A tryptophan on a surface loop is the landmark of this site, with a lysine close by and hydrophobic helical surface and several acidic residues around it. The target is a FAS1 domain-containing protein from Leotiomycetes, possibly just one domain of it, and the binder is a 64-residue minibinder. All structures and changes in binding here come from computation, and none is measured.

Target sequence: MPPSEDSPATSQPADPDTVILSDVLGSDRSIHIFAGFTRDFAQISQRFEDSSLNTTILAPVNSAIMALPRKPWEDPEDYDKLGGEAYEGKDGEDRASRNLRRFVEAHVVPASPWKEGDKLKTLAGGDIWWESKNGAKIIQPGNIEVSSVKSKVHNGEVWVLKGVRNYA

Starting binder: MPPASRRGFSRRFRRLYRRLQRLAERGKRLSPEEVREIIREIREVVRGNRIEARFLFEILELLI

Predicted complex (target, then binder):
């Protein structure tokens, strides 16, 4: 009898027929903008393709991103320190890219399943938990309602958010 | 002092962004000619800034 195949898949690539987080991100147009941002950062997108890890992705809907009073890469401190040209030129592009990475990482919880009340840290390092209110999952801090939870996949879950986390 | 959301972006960027935002909210689909025209406009407005370009192109993708 060959060795058991019941070992955790923590160190093995996913079976080609297994649905993983990157598949869910790519198939849902309502989160297209956020999904596009995640592909800018190889370490982040590699996590979503890694069958040995478990992740809860908190993906804001397109309308929530477009409604932001500031763009996802925009940090008021950058304007305070550098003025109106904070994001111009090569240095400004790099600064915006680092800020966008922090934005994306603030929406990635390196755990799945994620139980109500468990206070964890996002990849950006901020505290995060969720609680049930009136039949809905609410992300804290920030009181952000989850509009839907996509079907669980091999390496985690994608939760669609009605709002955007403050990553500062 | 002007609102922080306007300080670091050109009037042309803000105008284009708001236009695309309104079209997306209405569920508008663009013709190929309209898409080409907007791509040219995006390139002029962002002047090579890849992050600004990525943001506007992702919104444009919703209109195709």

The binder lays helix 3 along the target's His32, Ile33, Phe37 and Trp73, while helix 1 meets the target's Met66 and Lys71. Every mutation is in the binder, and each candidate is compared with the parent, meaning the best design so far, initially the starting sequence.

Carrying alanine in place of Leu62, the predicted complex appears far less stable than the parent's. Near the end of helix 3, the leucine rests against the target's His32, Ile33 and Asn62, and its backbone hydrogen-bonds to the target's Arg29. Alanine keeps only Ile33, so a methyl group is probably too small to anchor this end.

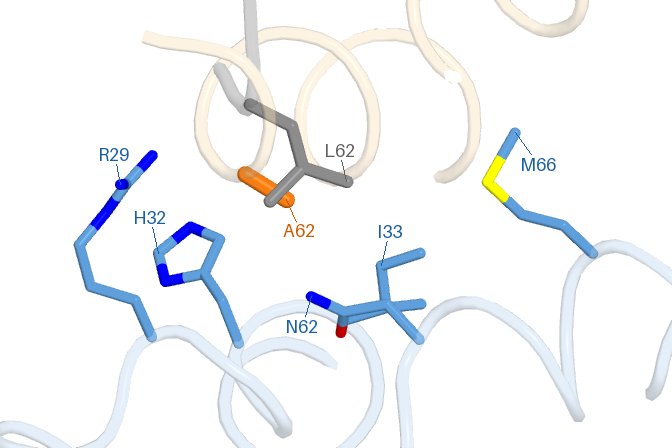
Alanine (orange) in place of Leu62 (gray), with target residues including Arg29, His32, Ile33 and Asn62 in blue. Here and below, any dashes link polar atoms that lie close in one sampled model; the text counts only contacts that most of the models share.

Judged against the parent, leucine in place of Phe55 with lysine in place of Ile59 confers about the same predicted binding. The binder docks differently, however. Position 55 keeps the target's Phe37 but trades Lys71 and Trp73 for Ile33, while position 59 gives up the target's Ile33 and Met66 for a hydrogen bond to His32. The tie therefore says little about either mutation in the original orientation, and the parent stays.

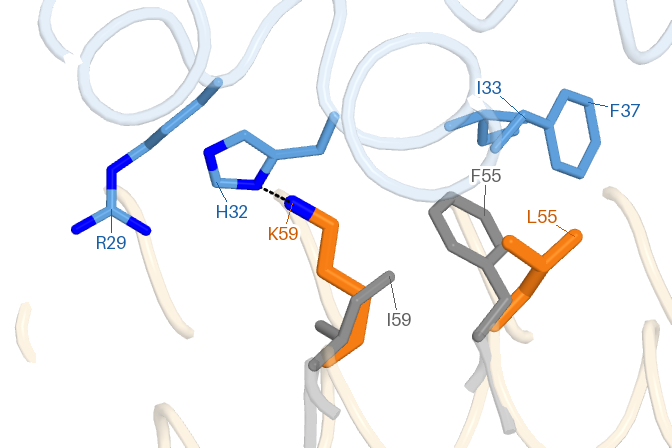
Leucine in place of Phe55 and lysine in place of Ile59 near the target's His32, Ile33 and Phe37, with the old binder overlaid on the new pose.

The predicted affinity conferred by glutamate in place of Arg50 plus phenylalanine in place of Leu62 trails far behind the parent's. Arg50, at the start of helix 3, forms a salt bridge and a backbone hydrogen bond with the target's Glu93; glutamate, a like charge, holds neither. The phenylalanine touches the target's Arg29 and His32 but loses Ile33, Asn62 and the backbone bond. The binder reorients, and either mutation could be responsible.

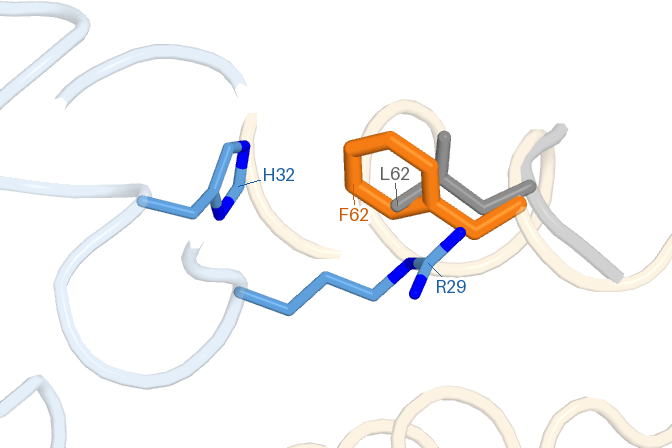
Phenylalanine in place of Leu62 beside the target's Arg29 and His32, with the old binder overlaid on the new pose.

When lysine is introduced in place of Ile51, predicted binding is weakened. The isoleucine sits in a mostly nonpolar patch formed by the target's Trp73, Ala96, Ser97 and Leu100. Lysine retains only Trp73 and Ala96, and the binder slides, pulling its Phe13 off the target's Lys71 and Trp73. A long, charged side chain seems poorly suited here.

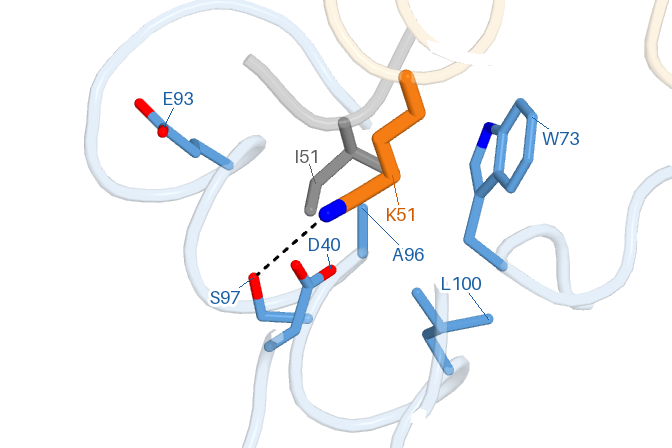
Lysine in place of Ile51 among the target's Trp73, Ala96, Ser97 and Leu100.

The candidate with asparagine in place of Arg50 is predicted to underperform the parent. It keeps the backbone hydrogen bond to the target's Glu93, but a neutral hydrogen bond replaces the salt bridge, and the binder's Arg54 leaves the target's Phe37. The positive charge likely contributes something that polarity alone cannot.

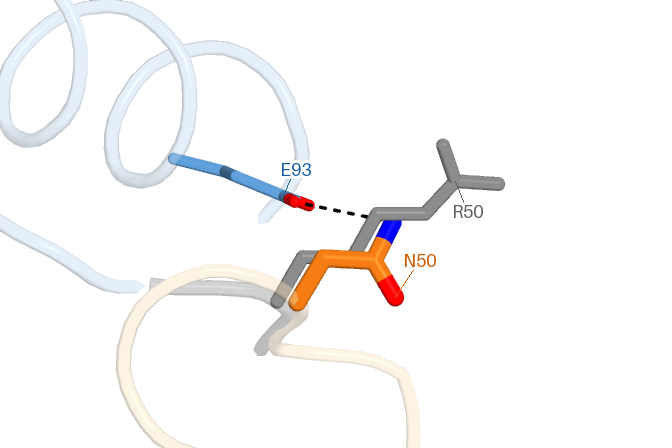
Asparagine in place of Arg50 beside the target's Glu93.

With tyrosine in place of Ile51, the modelled complex appears less stable than the parent's. The ring keeps all of isoleucine's partners and adds a hydrogen bond to the target's Ser97. Yet the binder moves, breaking the hydrogen bonds from its Gln21 and Arg50 to the target's Met66 and Glu93. Accommodating the bulk may cost more than the new bond returns.

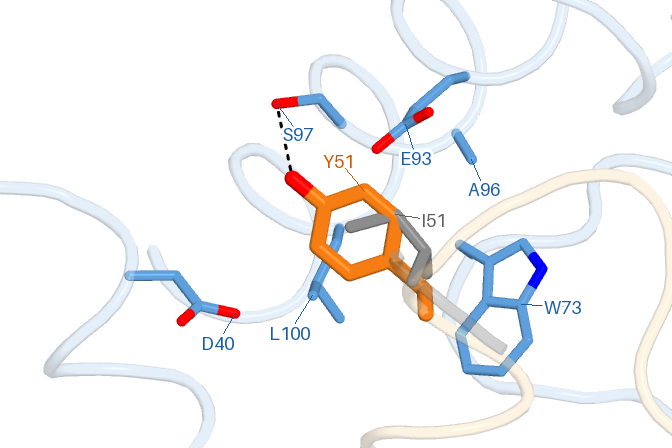
Tyrosine in place of Ile51 among the target's Trp73, Ala96, Ser97 and Leu100.

Against the parent, serine in place of Glu61 confers sharply diminished predicted binding. The glutamate lies against the target's His32, with its backbone hydrogen-bonded to the target's Arg29. Serine makes no lasting contact, and the binder shifts, with its Phe13 and Tyr17 losing their holds. This end of helix 3 may help position the whole interface.

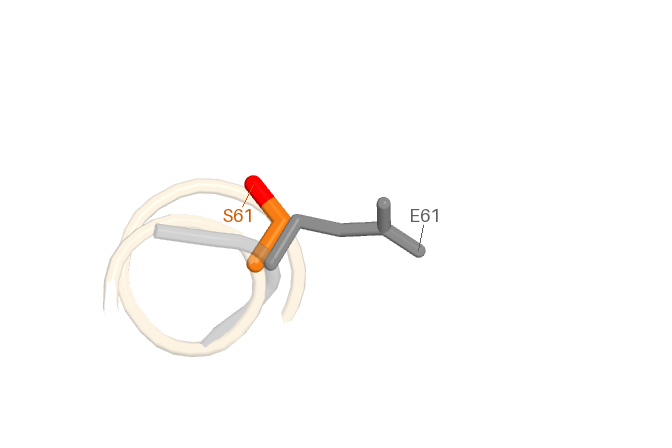
Serine in place of Glu61, with the old binder overlaid on the new pose and no target residue near enough to draw.

The expected affinity with histidine in place of the binder's Arg29 falls far short of the parent's. This loop arginine lies near the target's own Arg29, so removing it should relieve repulsion. But histidine finds no partner and the binder moves, losing contacts with the target's Trp73, Met66 and Leu100. The local contacts do not explain why.

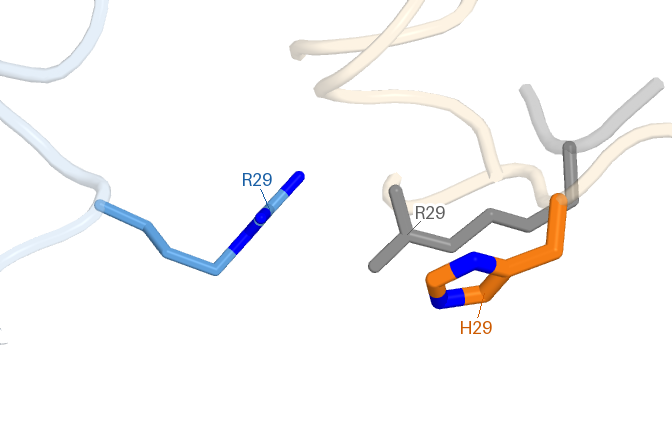
Histidine in place of the binder's Arg29, near the target's Arg29.

When arginine is introduced in place of Ser10, predicted binding is greatly improved. The serine, on helix 1, has no consistent partner, whereas arginine reaches the backbone of the target's Gly84 and hydrogen-bonds to it. That target loop also carries Glu85 and Glu88, so charge attraction plausibly adds to the gain. This candidate becomes the parent.

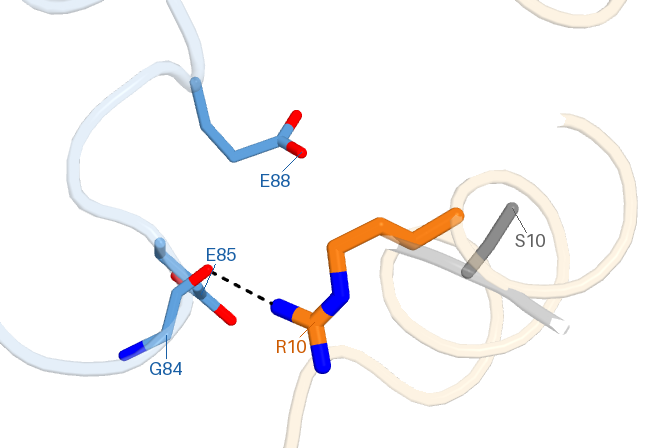
Arginine in place of Ser10 beside the target's Gly84, Glu85 and Glu88.

The candidate with arginine in place of Asn49 is predicted to underperform this new parent badly. The asparagine, just before helix 3, touches the target's Glu93. Arginine instead forms a salt bridge with the target's Glu88, while the binder's Arg50 loses its backbone bond to Glu93 and its Phe55 leaves the target's Pro72. A larger residue may disturb how the start of the helix sits.

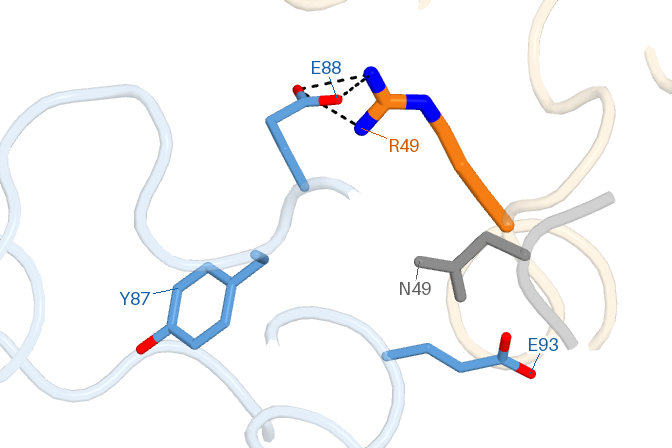
Arginine in place of Asn49 near the target's Tyr87, Glu88 and Glu93.

Carrying histidine in place of Asn49 and tyrosine in place of Ile59, the computed complex appears much less stable than the parent's. Histidine exchanges the target's Glu93 for a hydrogen bond to the Gly89 backbone, and tyrosine keeps the target's Met66 but loses Ile33. On helix 1, the binder's Gln21 and Arg6 let go of the target's Met66 and Glu85. Both replacements add bulk, but their effects cannot be separated.

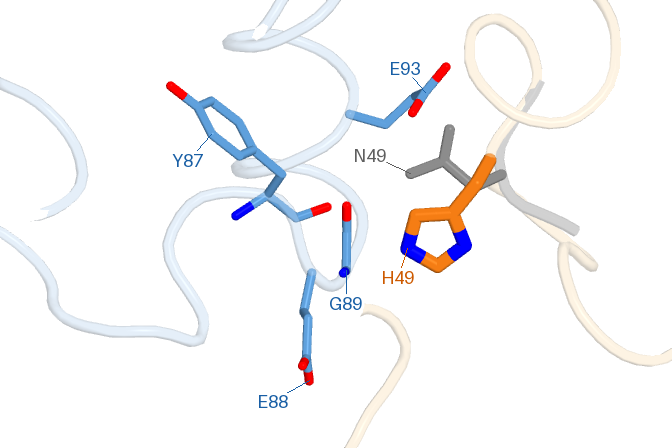
Histidine in place of Asn49 near the target's Tyr87, Glu88, Gly89 and Glu93.

Relative to the parent, glutamine in place of Glu52 with tyrosine in place of Arg54 confers diminished predicted binding. Glutamine touches the target's Trp73 just as glutamate does. Arg54 lies along the target's Gly36 and Phe37 and forms a salt bridge with Asp40, despite the like charge of Arg39 nearby; tyrosine merely rests against Asp40. That loss is the likelier cause, though it is not tested alone.

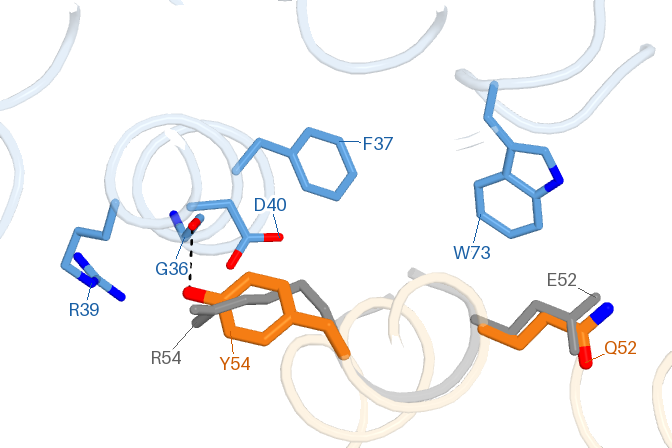
Tyrosine in place of Arg54 and glutamine in place of Glu52, with the target's Gly36, Phe37, Asp40 and Trp73.

The modelled affinity conferred by glutamate in place of Ile51 and lysine in place of Arg54 lags well behind the parent's. Lysine preserves the salt bridge to the target's Asp40 and hydrogen-bonds to the Gly36 backbone, though it loses Phe37. Glutamate loses the target's Leu100 and brings a negative charge into the nonpolar patch, close to Glu93. I suspect the glutamate, but the lysine may contribute.

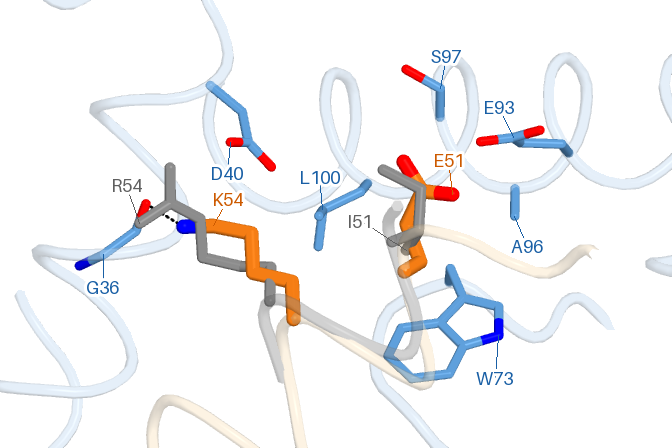
Glutamate in place of Ile51 and lysine in place of Arg54, with the target's Gly36, Asp40, Trp73, Glu93 and Leu100.

When lysine in place of Arg6 and methionine in place of Leu62 go into the parent, predicted binding is severely weakened. Lysine still touches the target's Glu85, but without arginine's salt bridge. Methionine keeps leucine's nonpolar contacts and adds the target's Met66, yet loses the backbone bond to the target's Arg29, as alanine and phenylalanine also do. Even conservative swaps can break polar links, and either break could matter here.

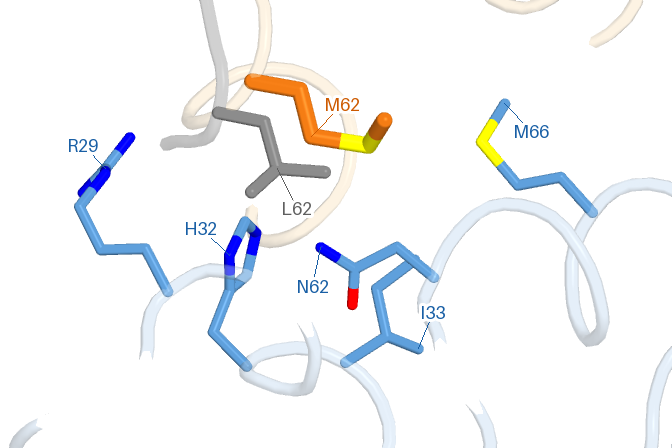
Methionine in place of Leu62 among the target's Arg29, His32, Ile33, Asn62 and Met66.

The candidate with leucine in place of Glu58 and valine in place of Ile64 is predicted to outperform the parent. Glu58 hydrogen-bonds to the target's His32 while lying against Ile33 and Gly36. Leucine gives up that bond but keeps those neighbors and reaches Phe37, which seems a better match for a largely hydrophobic surface. The terminal valine's backbone hydrogen-bonds to the target's Arg29, which isoleucine only grazes, and the binder's Glu61 now hydrogen-bonds to His32. Neither mutation is isolated, and both are carried into the new parent.

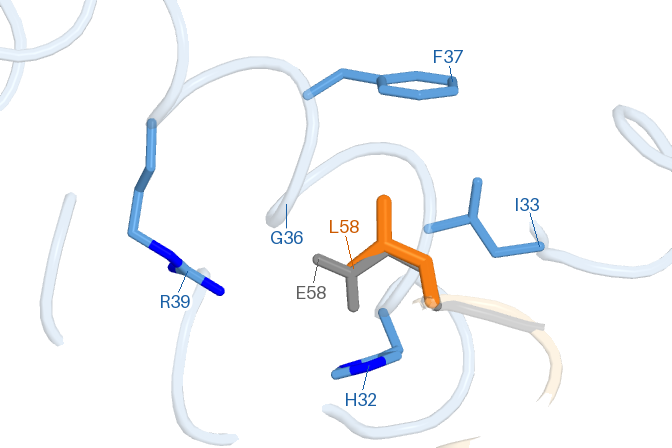
Leucine in place of Glu58 against the target's His32, Ile33, Gly36 and Phe37.

With isoleucine in place of Tyr17, the predicted complex appears less stable than the parent's. In this parent the tyrosine only brushes the target's Ile65, Met66 and Lys71, while isoleucine makes firmer contact with Lys71. However, the binder's Gln21 loses its hydrogen bond to the target's Met66, and its Ala24 loses contact there too. The ring may help seat helix 1 indirectly.

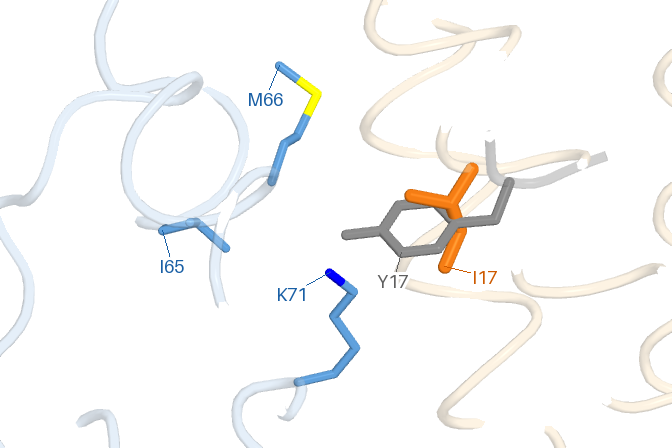
Isoleucine in place of Tyr17 near the target's Ile65, Met66 and Lys71.

Compared with the parent, lysine in place of Glu52 with tyrosine in place of Phe55 confers no real change in predicted binding. Lysine keeps the target's Trp73 and forms a salt bridge with Glu88, but the binder's Arg47 loses its own bridge to that glutamate. Tyrosine keeps phenylalanine's partners and adds the target's Ile65. Gains and losses apparently balance, and the parent stays.

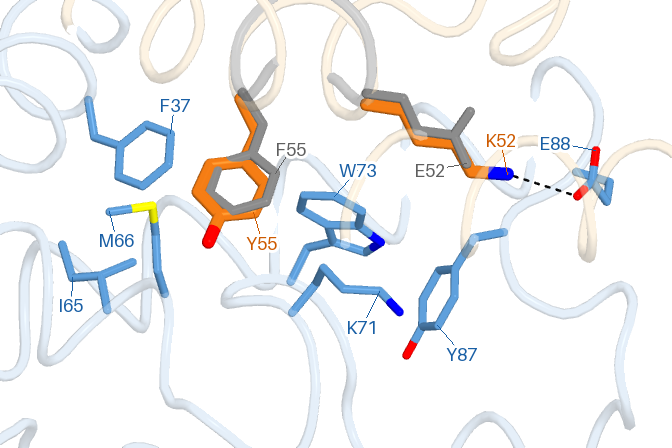
Tyrosine in place of Phe55 and lysine in place of Glu52, with the target's Phe37, Ile65, Trp73 and Glu88.

The expected affinity with valine in place of Ile51 and lysine in place of Glu52 roughly equals the parent's. Valine touches the target's Trp73, Ala96 and Ser97, just as isoleucine does in this parent, suggesting that a compact, branched side chain suffices. Lysine again pairs with the target's Glu88 without a net gain, and neither mutation is kept.

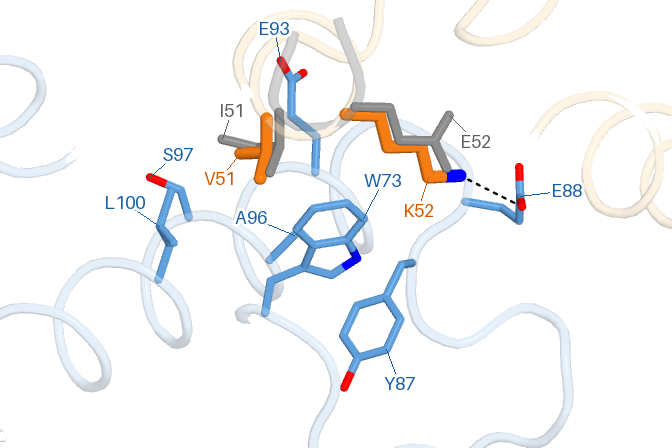
Valine in place of Ile51 and lysine in place of Glu52, with the target's Trp73, Glu88, Ala96 and Ser97.

The best design overall carries arginine in place of Ser10, leucine in place of Glu58 and valine in place of Ile64. It is predicted to bind far better than the start, with a confidently modelled interface.

Final binder: MPPASRRGFRRRFRRLYRRLQRLAERGKRLSPEEVREIIREIREVVRGNRIEARFLFLILELLV

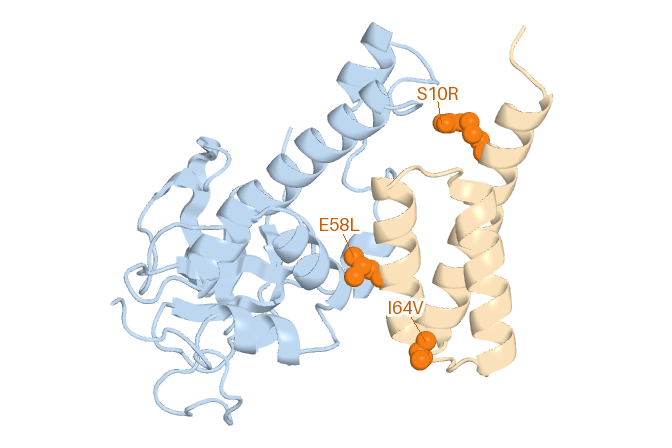
The final complex, with the target pale blue, the binder pale orange and the side chains that differ from the start as orange spheres.

For this target, the predictions favor a helix 3 with a hydrophobic center. That means isoleucine or valine at binder position 51 beside the target's Trp73, with an aromatic at 55, leucine at 58 and 62 and isoleucine at 59 along the surface around the target's Ile33. The binder's Glu61 and C-terminal backbone secure the target's His32 and Arg29, while its Gln21 holds Met66, apparently supported by Tyr17.

Around that center, they favor well-placed positive charge: the binder's Arg10 at the target's Gly84 and Glu88, Arg50 at Glu93 and, less certainly, Arg54 at Asp40 and Arg6 at Glu85. Binder position 52 seems tolerant. They argue against charge or a large ring at 51, bulk at 49, shortening 61 or 62, and assuming that the binder's Arg29 is dispensable because it faces a like charge. An added salt bridge or hydrogen bond is a poor guide on its own, since several candidates gain one while losing existing contacts and are predicted to bind worse.